Interviewer: The target is a TIM barrel protein from Klebsiella pneumoniae: TLAEAAGVTLLLEPLNTRIDHPGMFLNDTRLSLDIIEAVDSPRLQLLFDVYHSMVMEEEMEEVLGGRMHRVGHVQIAQAPERNEPDPRSGEWPEVIARLQRLGYNGAIGLEYKPSLPAAASVARAREATGLSC

The starting design is a 79-residue minibinder: QLYDLDDNERIVAYQNVGGNIFAIIYDEDTGEYVVYDEDADDENYYEVVYDEDYGELYVIYRQVDDDGDVWYTIYPYLN

Co-folded model of the target and the binder:
Amino acid sequence: TLAEAAGVTLLLEPLNTRIDHPGMFLNDTRLSLDIIEAVDSPRLQLLFDVYHSMVMEEEMEEVLGGRMHRVGHVQIAQAPERNEPDPRSGEWPEVIARLQRLGYNGAIGLEYKPSLPAAASVARAREATGLSC
Amino acid sequence: QLYDLDDNERIVAYQNVGGNIFAIIYDEDTGEYVVYDEDADDENYYEVVYDEDYGELYVIYRQVDDDGDVWYTIYPYLN
Repeated sequence: TLAEAAGVTLLLEPLNTRIDHPGMFLNDTRLSLDIIEAVDSPRLQLLFDVYHSMVMEEEMEEVLGGRMHRVGHVQIAQAPERNEPDPRSGEWPEVIARLQRLGYNGAIGLEYKPSLPAAASVARAREATGLSC
Repeated sequence: QLYDLDDNERIVAYQNVGGNIFAIIYDEDTGEYVVYDEDADDENYYEVVYDEDYGELYVIYRQVDDDGDVWYTIYPYLN
């Protein structure tokens, strides 16, 4: 809305080009952070979408290392289908712990294509991640 | 945000969504939680889920993309 146009922070999100966005220029987290550093504005930060980073087979510590302060938001979804995080994968507690060890203490959101009705989908994601409100 | 509530409705929480504060409304007649969003349409709206195990409300933003796929965006609450 018009209220959102004033004083906004822009989030730059690298995407994956292997599945969802073939041909997209910005598919590289390290490059995205290089751009953000070059701009050096508090109004431009990284949106780190773990789903895209996993699809592009990035190593989180290598691409983010030392620059976590440039990350404004993190979001997750289950690769490769981009559904709700699935407790059967067992990976999400360690993924979250890695983010924390790298210095991320912000919110972790979800952006995904549900495979279950809303209540069941949220319950699965909560079981997988242990995230609370 | 001023909300024009019916007699059976009451505000039970506020949610920060993208820098805007929205009220979560409980409808005492239906037992349902909703978000008032004047910009909502048939395909793009907020849905509220109550997690009885933890006693918590989750706000889901439901969208449909140009290909017809449904997406959920879940905004974490900070307590």

How does it sit?

Designer: Its sixth strand runs along a target strand, with binder Y72 and I74 making backbone hydrogen bonds to target Y112 and L110. Binder V49, Y58 and I60 lean on the helix carrying target A118 to R126. Binder D51 and E56 form salt bridges with target R126, and binder D69 with target K113. All structures and outcomes here are computed, not measured.

Interviewer: What does P76A do to binding?

Designer: It strengthens predicted binding. In the sixth strand, proline rests on target A107 but has no backbone NH to donate. Alanine hydrogen-bonds to the backbone of target I108 and touches L131, so the gain probably comes from longer strand pairing. P76A is kept.

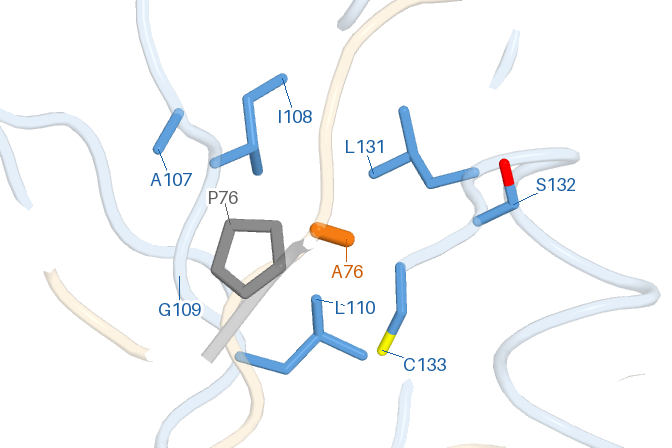
P76A near target A107, I108 and L131, with the old side chain gray, the new one orange and target residues blue. Here and below, any dashes link polar atoms that lie close in one sampled model; some don't hold up in repeat predictions, and the text doesn't count them.

Interviewer: What's the effect of adding V34F and Y58W?

Designer: Positive, as predicted. In the fifth strand, Y58 touches target V122 and C133 and hydrogen-bonds to R126. Tryptophan trades that bond for broader packing, taking in R126, L131 and S132 too. Its larger ring may explain the gain, since binder position 34 has no lasting target contact, but neither replacement is tested alone. Both are kept.

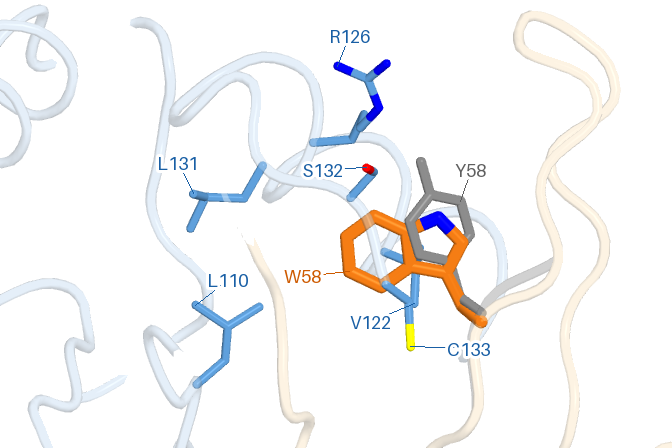
Y58W among target V122, R126, L131, S132 and C133.

Interviewer: My colleague thinks the T73V and N79V variant binds more poorly than the best design so far. True?

Designer: No, predicted binding is comparable. Binder position 73 only grazes target L110 and E111 either way. At the binder's tip, valine gives up asparagine's hydrogen bonds to target G130 and S132 and simply rests on S132, so those bonds look dispensable. Neither replacement is kept.

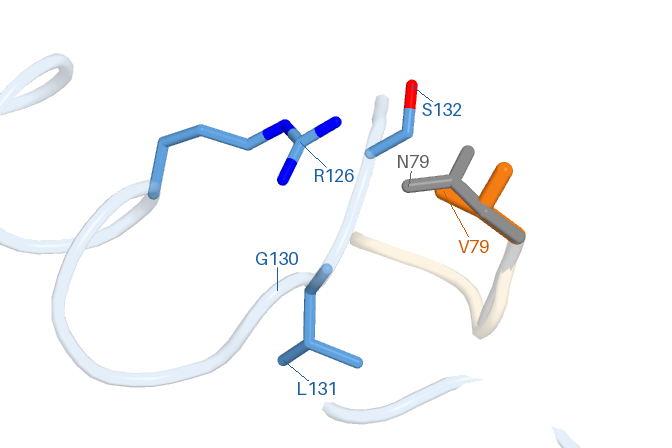
N79V beside target G130 and S132.

Interviewer: Would a variant with L57G and Y72L bind better or worse?

Designer: Worse, by prediction. L72 retains tyrosine's backbone bond to target Y112 and its packing on Y112, P114 and A118, while G57 loses a faint touch on target C133. Leucine may fill the space less well, or glycine may loosen the fifth strand. Both are dropped.

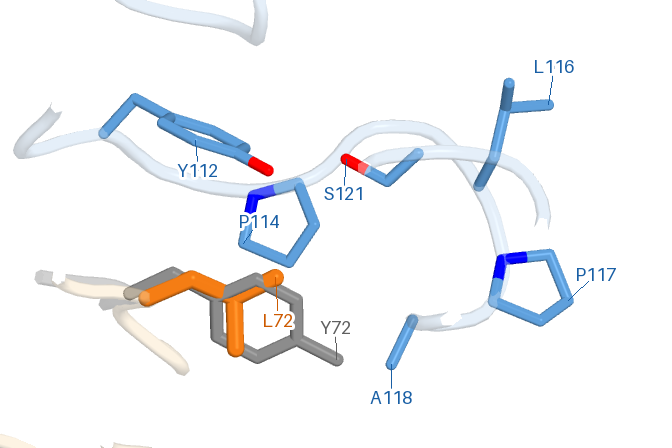
Y72L against target Y112, P114 and A118.

Interviewer: Do D4E, Q15R and T73D together push affinity up or down?

Designer: Up, in the model. In the first strand, the longer R15 settles against target C133, which glutamine only brushed, and binder E56 reaches C133 too. Binder position 4 stays clear of the target, and 73 still grazes target L110 and E111. The C133 contacts may help, though no replacement earns credit alone. All three join the best design so far.

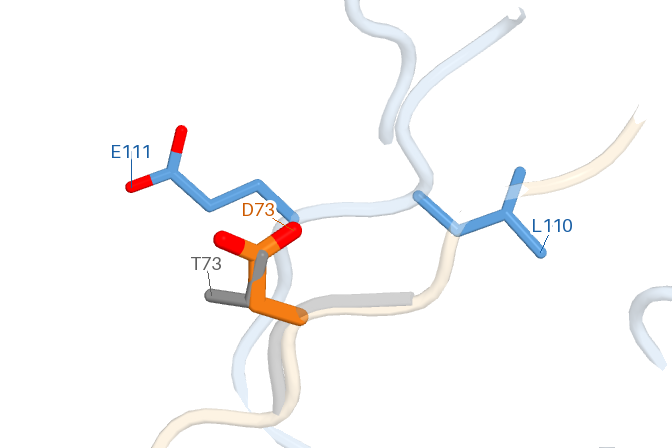
T73D next to target L110 and E111.

Interviewer: What do Y54R, Y75Q and A76W do?

Designer: They weaken predicted binding. Binder loop residue R54 puts a positive charge beside target R126, and Q75 loses tyrosine's contact with target H73. W76 keeps its backbone bond and reaches target V122 and R126, while binder W58 loses R126. Repulsion, lost packing or crowding could each contribute, and none of the three is kept.

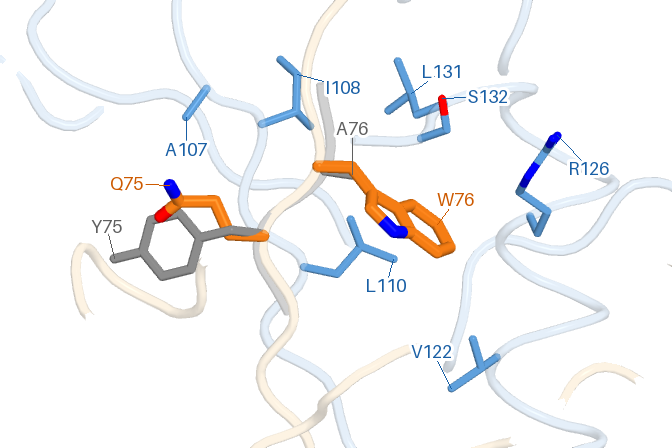
A76W and Y75Q with target A107, I108, L110, V122 and R126.

Interviewer: And the effect of L78P?

Designer: Neutral, as computed. This loop residue near the binder's end moves from target Q100 and N105 to I108 and L131, apparently an even trade. Leucine stays.

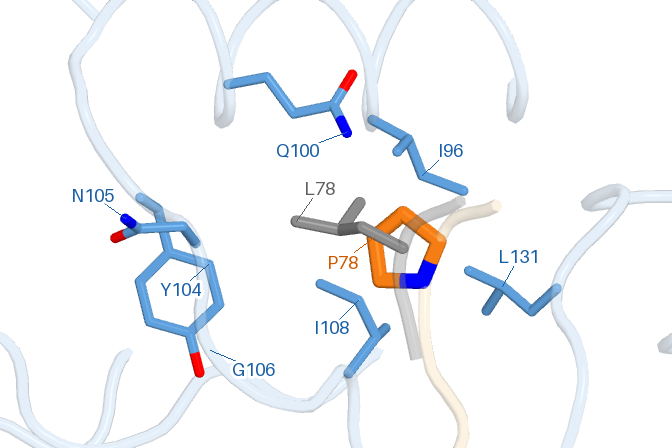
L78P amid target Q100, N105, I108 and L131.

Interviewer: My colleague expects V35A to bind more poorly. Is that so?

Designer: Yes, the prediction agrees. Neither side chain at this binder loop position steadily touches the target. Elsewhere, binder E56 loses target C133 and binder L78 shifts from N105 to L131, but these contacts don't clearly explain the decline. Valine stays.

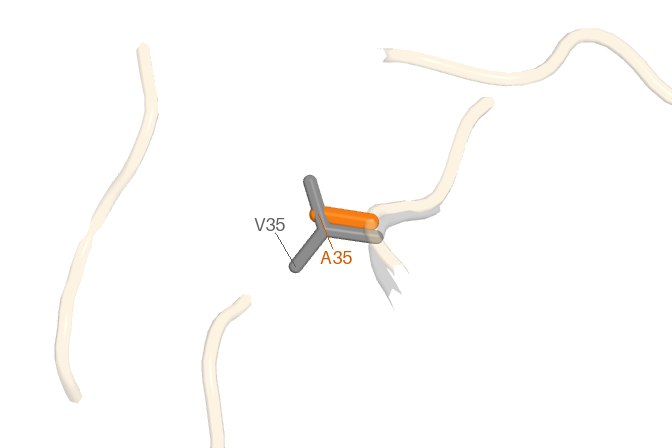
V35A, with no target residue close enough to draw.

Interviewer: Is the L57I, I74L and Y77F variant better or worse?

Designer: Worse, in the model, though all three keep their contacts. I57 grazes target C133, L74 holds target L110 and Y112, and F77 retains target A107, S132 and C133. Elsewhere, binder D73 comes close to the like-charged target E111, and binder R15 leaves C133. The cause is unclear, and the variant is set aside.

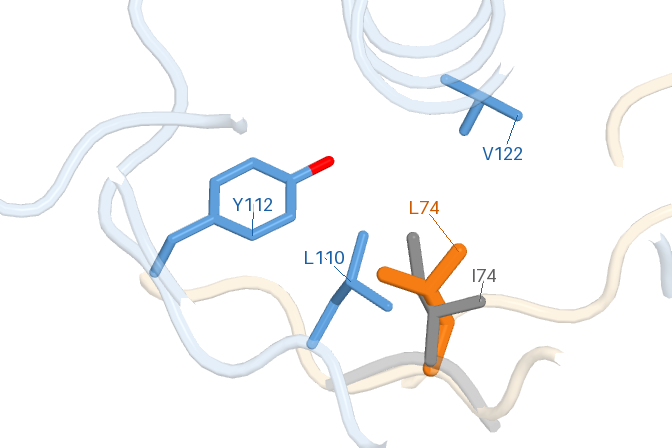
I74L beside target L110 and Y112.

Interviewer: Do Y54W and V70E move affinity up or down?

Designer: Neither direction, the prediction suggests. W54 lies against target R126 as tyrosine does, and E70, in the sixth strand, touches target P114 as valine does. Both sites seem tolerant, and neither replacement is carried forward.

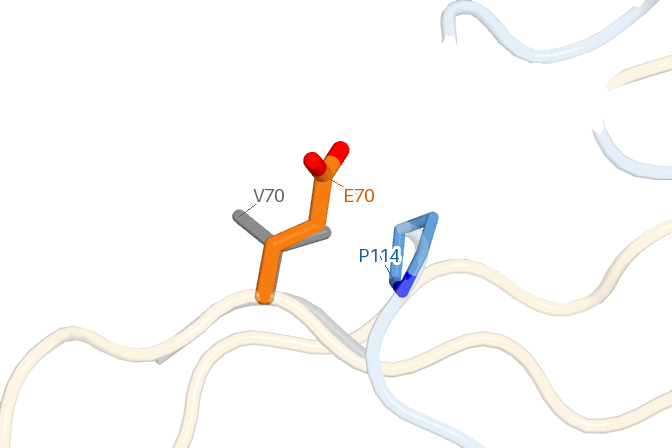
V70E next to target P114.

Interviewer: What do E47R, V49A and V70L do?

Designer: Nothing notable; predicted binding holds steady. In the fourth strand, position 47 only skims target A118 with either charge, and A49 keeps A118 but loses A119 and V122. L70 still meets target P114. Valine's extra reach at 49 seems unnecessary here. None is kept.

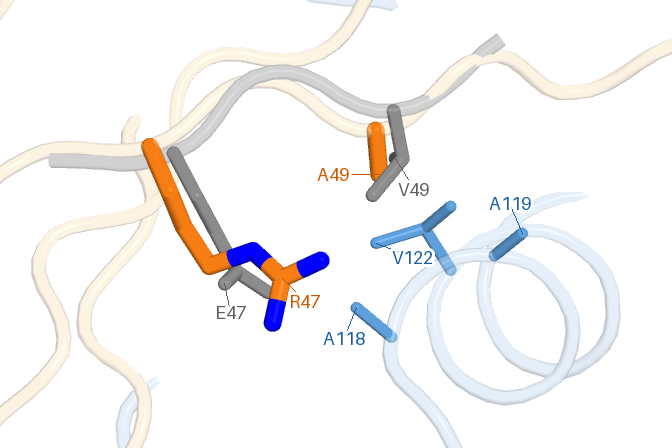
V49A and E47R facing target A118, A119 and V122.

Interviewer: A verdict on R15Y with E56S?

Designer: Negative, by prediction. Y15 still touches target C133, but the short, uncharged S56 loses both C133 and the salt bridge to target R126. That is a plausible cause, even though binder D51 picks up a bridge to R126, but tyrosine could contribute. Both are dropped.

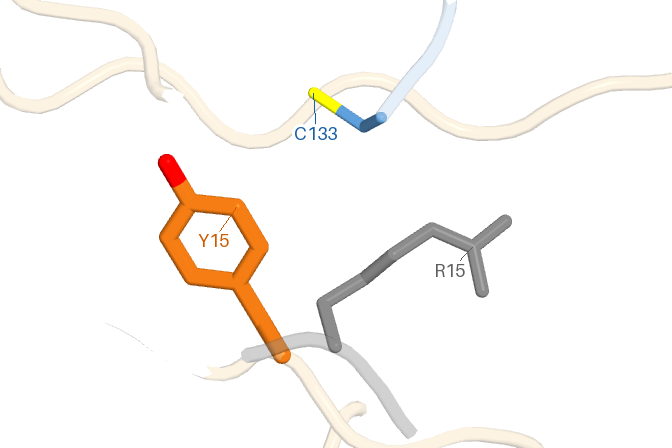
R15Y beside target C133.

Interviewer: Does R15Q with I74L bind more poorly, as my colleague thinks?

Designer: No, modelled binding is comparable. Q15 falls back to brushing target C133, and L74 preserves the backbone bond to target L110 and the packing on L110 and Y112. So arginine at 15 seems inessential, and I74L alone probably doesn't explain the earlier decline with L57I and Y77F. Neither is kept.

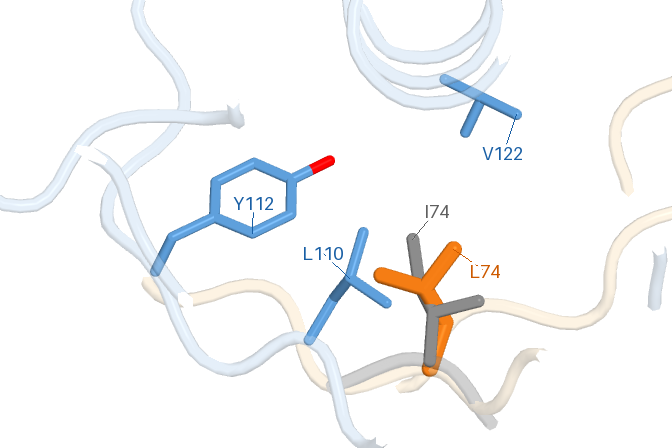
I74L with target L110, Y112 and V122.

Interviewer: Would Q1L bind better or worse?

Designer: About the same, as predicted. The binder's first residue has no stable target contact in either form, and glutamine stays.

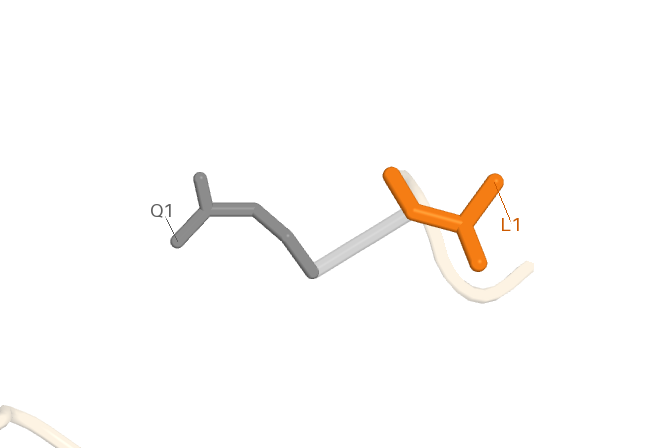
Q1L, with the old binder laid onto the new pose and no target residue close enough to draw.

Interviewer: Do D69E and A76K push affinity up or down?

Designer: Far down, in the model. E69 loses aspartate's salt bridge to target K113. K76 keeps its backbone bond, but leaves target L110 and extends to S132 and C133, both of which binder W58 loses. Binder R15 loses C133 as well. A long, charged side chain may disrupt this snug corner. Both are dropped.

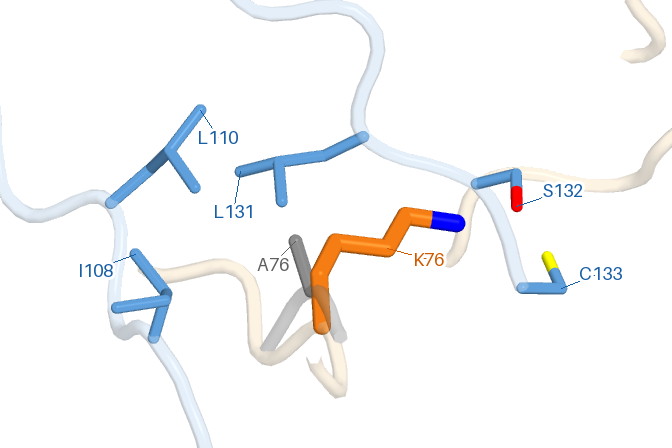
A76K among target I108, L110, L131, S132 and C133.

Interviewer: What does D69E do alone?

Designer: Nothing notable; predicted binding holds, although the sixth strand again loses its bridge to target K113. That points to A76K as the main source of the pair's large loss. Aspartate stays.

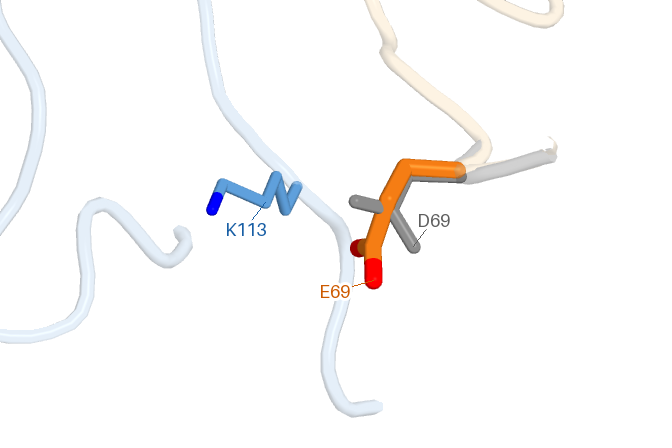
D69E near target K113.

Interviewer: And D73N?

Designer: Neutral, as computed. Uncharged asparagine rests on target E111, which aspartate only grazes. Removing a negative charge beside that glutamate brings no clear benefit, so aspartate stays.

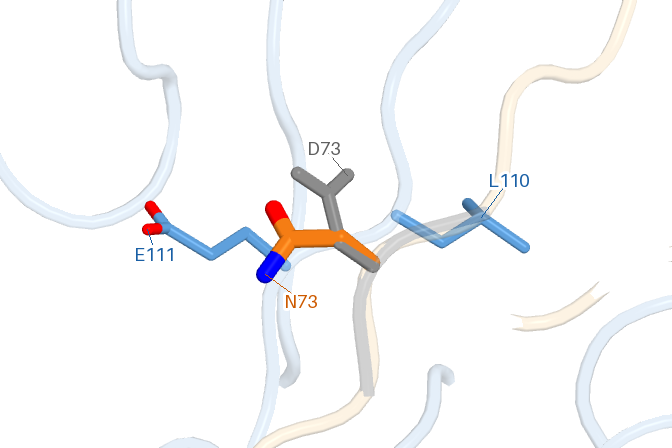
D73N beside target L110 and E111.

Interviewer: Which design comes out best overall?

Designer: The one carrying D4E, Q15R, V34F, Y58W, T73D and P76A. It is predicted to bind far better than the start, with a confidently modelled interface: QLYELDDNERIVAYRNVGGNIFAIIYDEDTGEYFVYDEDADDENYYEVVYDEDYGELWVIYRQVDDDGDVWYDIYAYLN

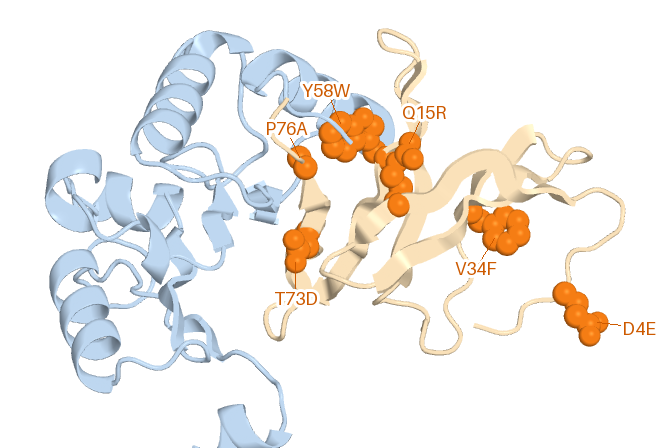
The final complex, with the target pale blue, the binder pale orange and side chains that differ from the start as orange spheres.

Interviewer: What does this target want from a binder?

Designer: The predictions favor an edge strand whose positions 72, 74 and 76 pair with the backbone of target Y112, L110 and I108. Position 76 does best with small alanine, which offers a backbone NH; proline, and variants with tryptophan or lysine, fare worse. Position 74 accepts isoleucine or leucine.

They also favor tryptophan at binder 58 over target V122 and R126, and glutamate at 56 to pair with R126. On evidence from combined replacements, they support aromatic residues at 54, 72 and 75, and argue against positive charge beside target R126 or glycine at binder 57. Binder positions 70, 73, 78 and 79 look forgiving, and the salt bridge to target K113 seems optional. Trimming binder V35 to alanine is disfavored, even though it lies outside the interface.